The target is an HTH gntR-type domain-containing protein from Bacteroidales.

Target sequence: MKDEVNSQPVKLVIEHIKKQIAERRILPGERLPSERKLSELLQVSRSHVREALQKMELYGIVKIYPQSGTVVSEFSKDQLDTMITDALKISKYDFSSLVYVRVLLEIEVCKLCAINRTEEDLENIEKTLVELEEKFDTELRVEKDFAFHQAIAQGGHNPVISSLLLIITPDILKYYQKYKVCAVPQKTVHAEHREMLQKIKDKDKDGMKELVLRHLSNLIDFAKLSTKGEIPEFEYGHI

Starting minibinder sequence: MEELIRAVINGRNEEEDEATIRELRDAALQTRFEIMDTEDEGEKRRYEQELLILLFLSPMVKDRLERRERERRAQ

Predicted starting complex, target first:
Amino acid sequence: MKDEVNSQPVKLVIEHIKKQIAERRILPGERLPSERKLSELLQVSRSHVREALQKMELYGIVKIYPQSGTVVSEFSKDQLDTMITDALKISKYDFSSLVYVRVLLEIEVCKLCAINRTEEDLENIEKTLVELEEKFDTELRVEKDFAFHQAIAQGGHNPVISSLLLIITPDILKYYQKYKVCAVPQKTVHAEHREMLQKIKDKDKDGMKELVLRHLSNLIDFAKLSTKGEIPEFEYGHI
Amino acid sequence: MEELIRAVINGRNEEEDEATIRELRDAALQTRFEIMDTEDEGEKRRYEQELLILLFLSPMVKDRLERRERERRAQ
């Protein structure tokens, strides 16, 4: 394929728009030149311009408004709400993505908790842990486990992370419990929880990544099995 | 990505939050281009994960800016 005569006109349009955005000549929320203008500027057919714009719309780069033109996308609360709604009604392929995000956030918030916790935070965390240990063999296990991890998140004193975890974790746990994949011995789980609390008491963020990964390993393994090779396995080591 | 998450976390005023929104928008657009351009399914899904995080964070910064604006008007 030759770049001059046999080049892909669709790619030419996409690269032009990509360059304009990268150079800040077109900002998010701004309108692109018309399909006619782009066709004239780049010397490609209007059909190729339309094809390029439709591809970029499929990937969320632009939004095409019939008879009004095409706009470079920007974030909106509606995009977040749509993504959460889609994630909550996921096929099992999207489950592993939610687990990855949870693991990322749990690692960071446990480190922040070790750094930022107050004595009141420690009291709340220990209270939730005692309740979880008391209710471990009951139907309240999942609720109390969530309360323990949320108490740690609050001790990190970052309300954005706490809110994200509050949004995504309940449905991850419901899916996990529905398929009854809890196989970890009770003593192992309690020891892991107590180790996390001790690191927080000691203000020791070192080794927290490895501890949280070990603690969540059954959830991670279950997420990998749910993909069955249809979604690539996520690498957690680089977090 | 971790740097952007920390900027979201540590936003102390409108100027910092406005800069963070711009960085999140730029990162999201670049990530969408990478998804479109990447043929390897493993790399594509890694970019999709990054995009998911960016889309979760951006409206929260925007909501914080709007709350600060309302609080100033109420004084």

All structures and binding effects described here are computed, not measured.

Trial 1 makes the substitutions p.Arg6His/p.Val8Trp/p.Ser58Leu in the binder, and predicted affinity holds about level. Position 6 loses its salt bridge to the target's Glu108, Trp8 meets target Glu143 and Phe146 in place of Val160, and Leu58 stays against target Phe75. The binder shifts, apparently trading contacts without profit. The starting design remains the parent sequence, the running best on which each trial builds.

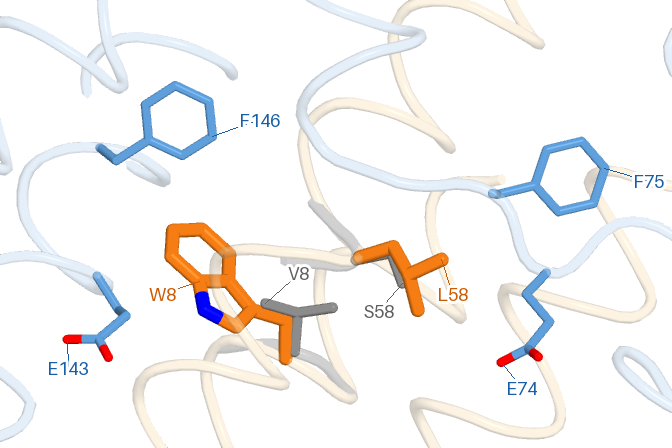
The p.Val8Trp/p.Ser58Leu sites with target Phe75, Glu143 and Phe146, the old binder overlaid on the new pose (old side chains gray, new ones orange, target residues blue). Here and below, any dashes link polar atoms that lie close in one sampled model; the text counts only contacts that most of the models share.

Trial 2, p.Ile9Leu/p.Phe56Met/p.Asp63Glu, leaves predicted affinity essentially unchanged. In the binder's first helix, Leu9 lets go of target Asn158 and Ile161, which suggests those contacts contribute little. In the third helix, Met56 only grazes target Ile167 and Ile168, whereas phenylalanine rested on Ile84. Neither acid at position 63 finds a lasting partner. Nothing is carried forward.

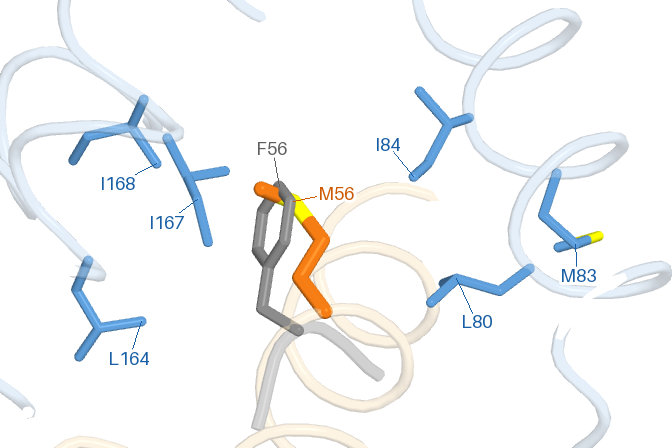
The p.Phe56Met substitution with target Ile84, Ile167 and Ile168.

Trial 3 introduces p.Asp26Phe/p.Pro59Arg, and predicted affinity increases greatly. On the second helix, position 26 exchanges a salt bridge with target Arg24 for aromatic packing against Ile21, Arg24, Leu27 and Pro28. The binder shifts, and its Glu23 takes over that bridge. Arg59 keeps proline's contact with target Leu80, reaches Lys77 and Ile84, and pairs with Asp81, despite positive charges nearby. Removing proline may also steady the third helix. Either substitution could dominate, and both enter the parent sequence.

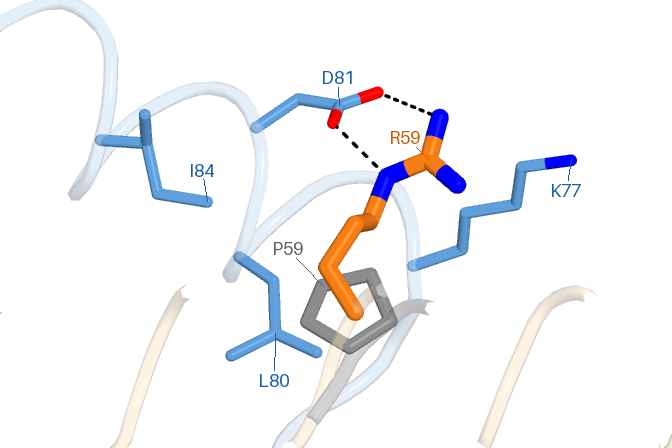
The p.Pro59Arg site with target Lys77, Leu80, Asp81 and Ile84, the old binder overlaid on the new pose.

With p.Ala28Leu/p.Leu55Lys in trial 4, predicted affinity decreases. Leu28 touches the target's Phe75, as alanine did. The binder's Leu55 lay against target Leu80, Met83 and Ile84, and lysine there loses Ile84. Placing a charge on this greasy surface is a plausible cost, although the two substitutions are not tested apart. Both are dropped.

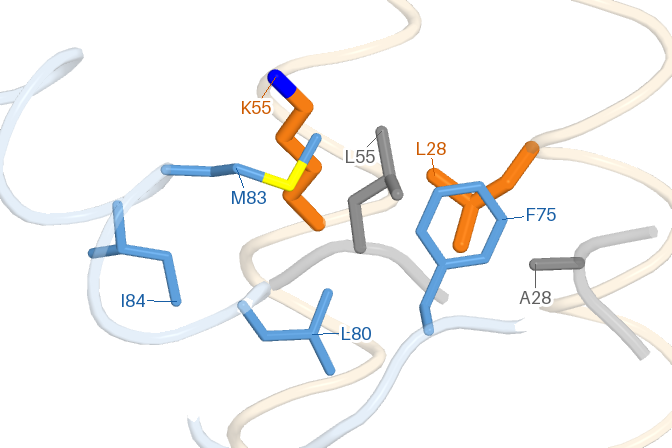
The p.Ala28Leu/p.Leu55Lys pair with target Phe75, Leu80, Met83 and Ile84.

Trial 5 tests p.Asn10Gly/p.Phe26Ile, with little effect on predicted affinity. Gly10 gives up only a glancing contact with target Lys127. Isoleucine at binder position 26 retains target Arg24 and Pro28 but not Ile21 or Leu27, so a smaller hydrophobic side chain may suffice here. The parent sequence keeps Asn10 and Phe26.

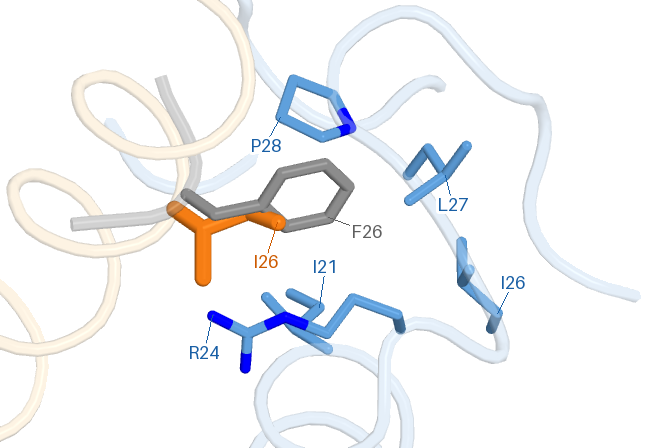
The p.Phe26Ile substitution beside target Ile21, Arg24, Leu27 and Pro28.

In trial 6, p.Arg32Phe/p.Leu57Tyr/p.Arg64Leu decreases predicted affinity. Phe32 adds packing against the target's Tyr59 and Phe75 but cannot make arginine's hydrogen bond to the Tyr59 backbone. Leu64 forfeits a salt bridge to target Glu143, Tyr57 loses a faint contact with target Leu166, and the binder moves. The lost polar interactions may outweigh what the ring adds. The parent sequence stands.

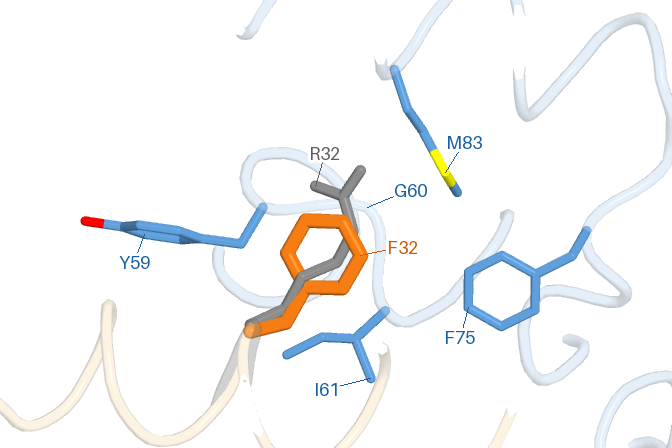
The p.Arg32Phe site with target Tyr59, Ile61, Phe75 and Met83, the old binder overlaid on the new pose.

Trial 7 brings p.Arg32Leu/p.Phe56Met, and predicted affinity increases by a wide margin. Leu32 also gives up the backbone hydrogen bond, but settles among target Ile61, Phe75 and Met83, nonpolar neighbors that should suit it better than a charged group. Met56 keeps target Ile84 and Ile167 while losing Pro170. Since p.Phe56Met was part of the neutral trial 2, leucine is the likelier cause, though it is never tested alone. Both are carried forward.

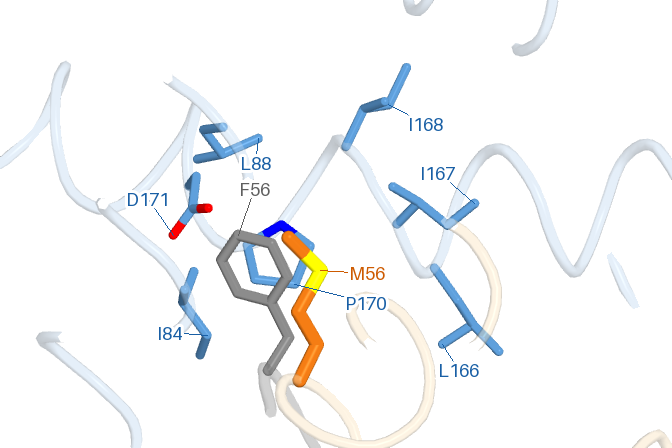
The p.Phe56Met substitution among target Ile84, Ile167 and Pro170.

Trial 8 is p.Arg25Tyr/p.Leu29Met. Predicted affinity decreases sharply. Tyr25 reaches beyond arginine's partners to target Leu80 and Met83, while Met29 loses target Ile21 and Phe75 and picks up Met83. As the binder repositions, its Ala28 and Leu32 leave target Phe75 and its Ile35 leaves target Tyr59. The new contacts seem to come at the expense of the second helix's overall fit, and neither substitution is kept.

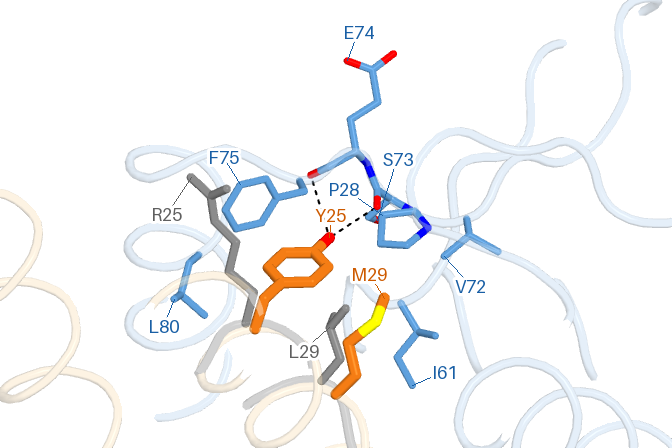
The p.Arg25Tyr/p.Leu29Met sites with target Pro28, Ile61, Val72 and Phe75, the old binder overlaid on the new pose.

For trial 9, p.Arg25His/p.Leu52Lys, predicted affinity decreases. His25 still meets target Phe75 but loses Pro28 and the hydrogen bond to the Glu74 backbone. Lys52 abandons leucine's hydrophobic contact with target Leu88 for Ala87, Tyr93 and a hydrogen bond to Ser91. The binder's Met56 also slips off target Ile84. Lost packing at either site could be responsible, and the parent sequence is unchanged.

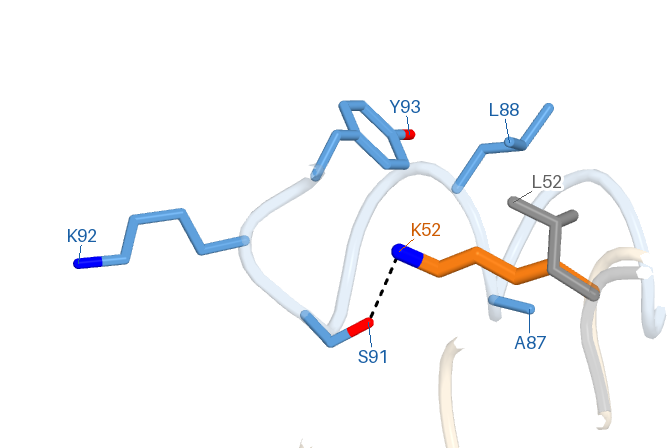
The p.Leu52Lys site with target Ala87, Leu88, Ser91 and Tyr93, the old binder overlaid on the new pose.

Trial 10 combines p.Arg25Ala/p.Ala28Ile/p.Asp37Glu, and predicted affinity increases. Ala25 holds target Pro28 and Phe75 without arginine's hydrogen bond, so that bond looks dispensable. Ile28 offers target Phe75 more nonpolar surface than alanine, and Glu37 preserves the salt bridge to target Lys18. The binder's Phe26 also regains target Leu27. A snugger fit around the target's loops is a reasonable inference, but the credit is shared, and all three join the parent sequence.

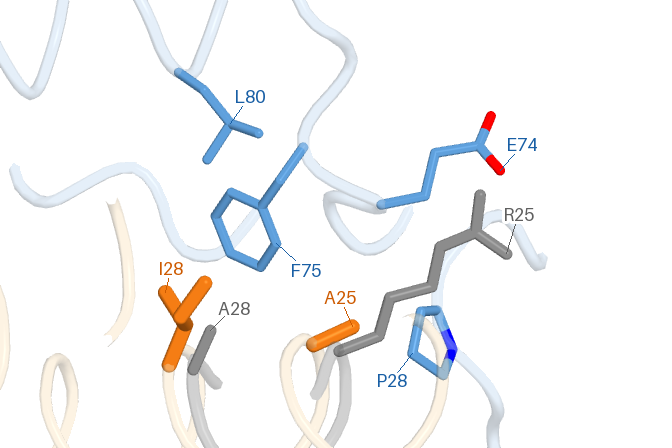
The p.Arg25Ala/p.Ala28Ile pair beside target Pro28, Glu74, Phe75 and Leu80.

After p.Glu37Met/p.Lys62His in trial 11, predicted affinity scarcely moves. Met37 loses the salt bridge to target Lys18, but also removes a negative charge close to Glu15 and lies against Ile14 and Glu15. These effects may cancel. His62 touches target Lys77 and Leu80 just as lysine did. Neither substitution is adopted.

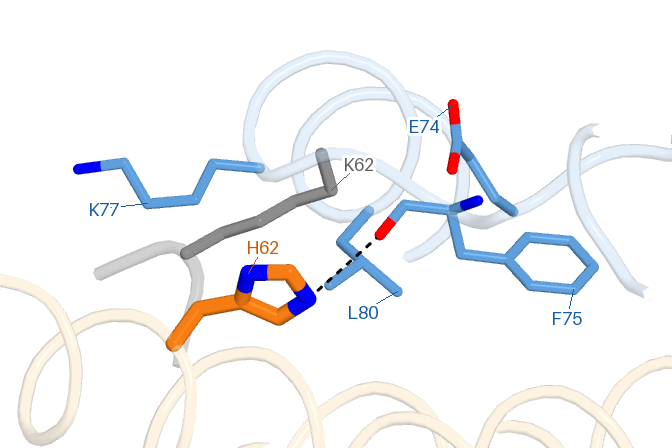
The p.Lys62His substitution with target Phe75, Lys77 and Leu80.

Trial 12, p.Phe33Trp/p.Lys62Met, gives a decrease in predicted affinity. Trp33 occupies phenylalanine's site among target Ile14, Ile17, Lys18, Met56 and Ile61, but misses Ile21. Nearby, binder Leu29 also loses target Ile21, and binder Glu34 loses its salt bridge to target Lys18. Met62 keeps lysine's partners and adds target Ser76, so suspicion falls on the bulkier ring disturbing its neighbors. The pair is set aside.

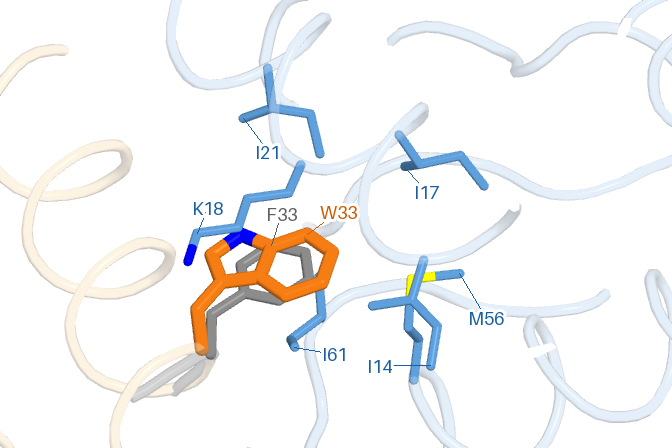
The p.Phe33Trp site with target Ile14, Lys18, Ile21 and Met56, the old binder overlaid on the new pose.

Trial 13 applies p.Glu37Lys/p.Leu55Phe, and predicted affinity decreases. Lys37 puts a like charge beside target Lys18, where glutamate formed a salt bridge. Phe55 reaches the same target residues as leucine, but binder Ala25, Leu32 and Leu52 lose target Phe75, Met83 and Leu88, respectively. Repulsion and crowding could both contribute. The parent sequence is retained.

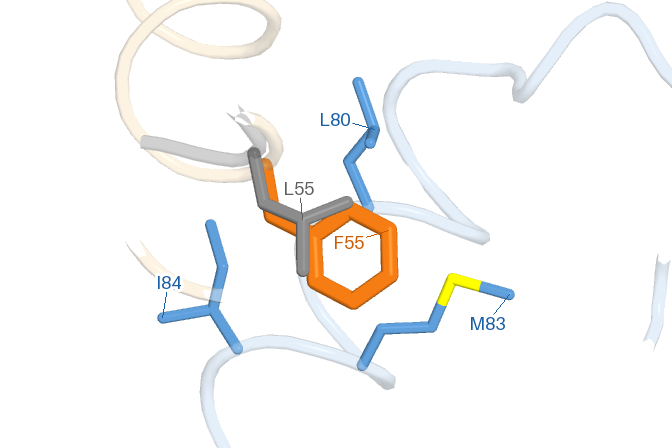
The p.Leu55Phe substitution with target Leu80, Met83 and Ile84.

With trial 14, p.Ile28Tyr/p.Arg59Leu, comes a large decrease in predicted affinity. Leu59 keeps only target Lys77, surrendering the Asp81 salt bridge and the contacts with Leu80 and Ile84. Tyr28 stays on target Phe75, but its neighbor Leu32 loses that residue and Met83, perhaps displaced by the larger ring. Both binder helices thus lose contacts, and neither substitution is kept.

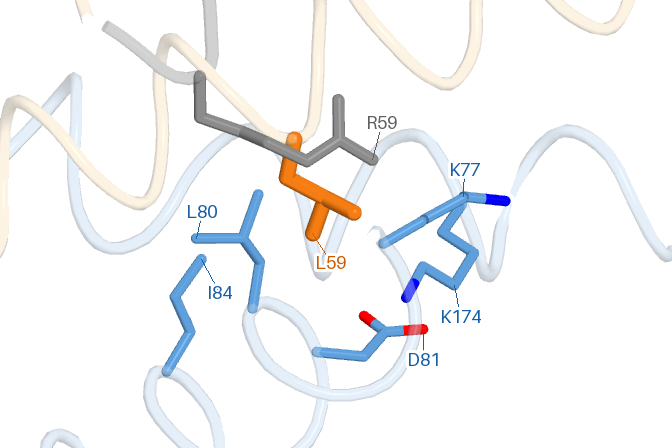
The p.Arg59Leu substitution with target Lys77, Leu80, Asp81 and Ile84.

Trial 15 makes p.Leu32Phe/p.Ile53Leu/p.Ser58Ala, and predicted affinity decreases. The contacts offer no clear reason: Phe32 retains leucine's partners and adds target Tyr59, Leu53 gains target Leu104, and Ala58 stays on target Leu80. Phenylalanine at position 32 also accompanied the decrease in trial 6, a hint of poor shape fit that falls short of proof. The parent sequence stays as it is.

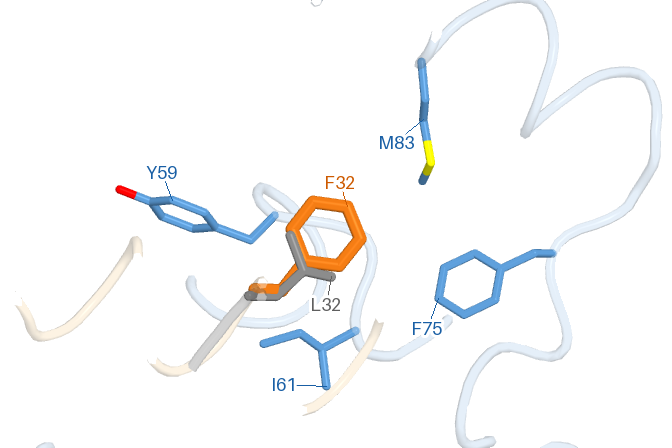
The p.Leu32Phe site with target Tyr59, Ile61, Phe75 and Met83, the old binder overlaid on the new pose.

In trial 16, p.Phe33Ile/p.Glu34Ala leaves predicted affinity about where it was. Of the ring's broad site on the target, Ile33 touches only Lys18 and Ile61, and Ala34 cannot form the salt bridge to target Lys18. The contacts do not explain why these losses cost so little, but position 33 may tolerate shrinking better than growing. Phe33 and Glu34 remain in the parent sequence.

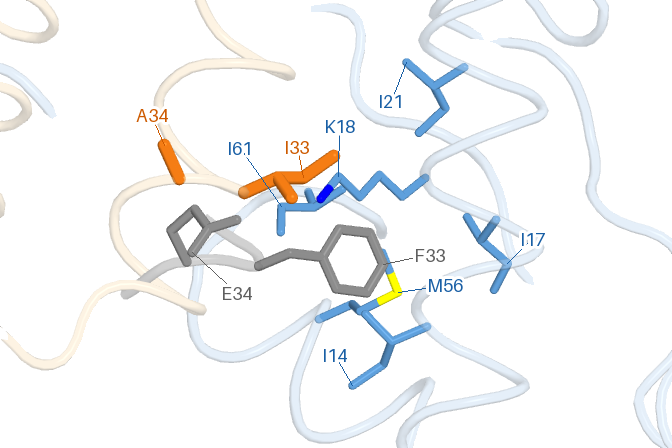
The p.Phe33Ile/p.Glu34Ala pair with target Ile14, Lys18, Ile21 and Ile61.

Trial 17 tests p.Met36Glu/p.Leu55Ile, and predicted affinity decreases steeply. Met36 nestled among the target's Ile14, Lys55, Met56, Tyr59 and Ile61, whereas glutamate makes no lasting contact. The binder docks differently, with its Ile55 keeping target Ile84 but swapping Leu80 and Met83 for Ala87 and Leu88. Burying a carboxylate in a mostly hydrophobic pocket is costly and probably drives the rearrangement, though isoleucine's different branching may contribute. Both are discarded.

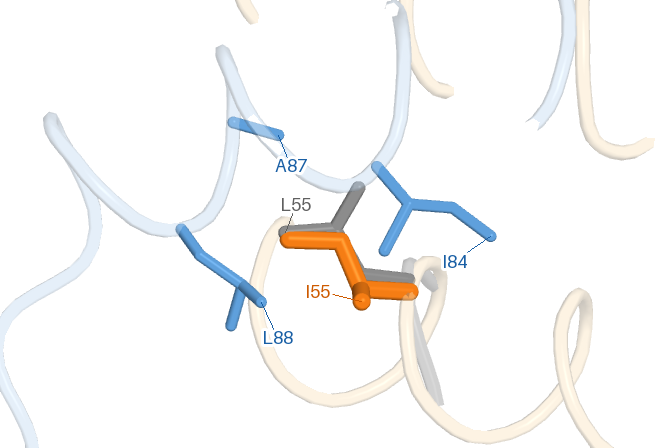
The p.Leu55Ile site with target Ile84, Ala87 and Leu88, the old binder overlaid on the new pose.

Trial 18, p.Leu32Lys/p.Glu66Tyr, decreases predicted affinity. Lys32 hydrogen-bonds to the backbone of target Tyr59, as arginine once did, and leaves Phe75 and Met83. Tyr66 loses glutamate's salt bridge to target Lys77 and finds no replacement. The result fits a preference for leucine at position 32, but the broken charge pair could matter as much. Neither is carried forward.

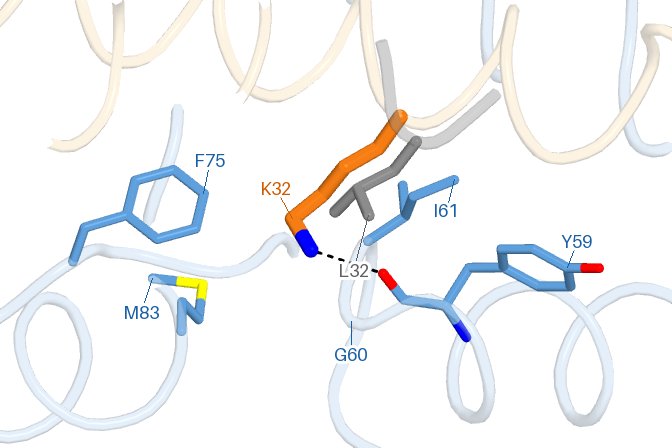
The p.Leu32Lys substitution with target Tyr59, Gly60, Ile61, Phe75 and Met83.

The best design overall comes from trial 10. It carries p.Arg25Ala/p.Asp26Phe/p.Ala28Ile/p.Arg32Leu/p.Asp37Glu/p.Phe56Met/p.Pro59Arg, its interface is modelled with confidence, and its predicted affinity is far above that of the start.

Final sequence: MEELIRAVINGRNEEEDEATIRELAFAILQTLFEIMETEDEGEKRRYEQELLILLMLSRMVKDRLERRERERRAQ

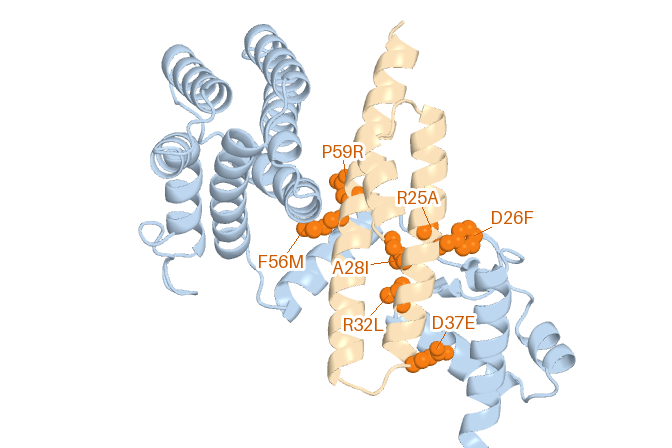
The whole final complex, with the target pale blue, the binder pale orange and side chains that differ from the start as orange spheres.

The predictions favor a binder whose second and third helices present a hydrophobic face edged with complementary charges. On the second helix, they favor phenylalanine or isoleucine at position 26 against target Arg24 and Pro28, with Ala25, Ile28, Leu29 and Leu32 surrounding target Phe75. Binder Phe33 and Met36 cover the patch around target Ile14, Met56 and Ile61, and isoleucine is tolerated at 33.

On the third helix, they favor Leu52, Leu55 and Met56 along the target's Leu80, Met83, Ile84 and Leu88. Binder Arg59 combines packing with a salt bridge to target Asp81, and binder Glu66 complements target Lys77. The individual salt bridges from positions 34 and 37 to target Lys18 appear more negotiable.

Because the substitutions come in groups, what to avoid is inferred. Predicted affinity is lower in variants with a charge at binder position 32, 36, 52 or 55, a positive charge at 37, leucine at 59, or a bulkier aromatic side chain at 25, 28, 32, 33 or 55. The models favor side chains that fit their site while leaving their neighbors' contacts intact.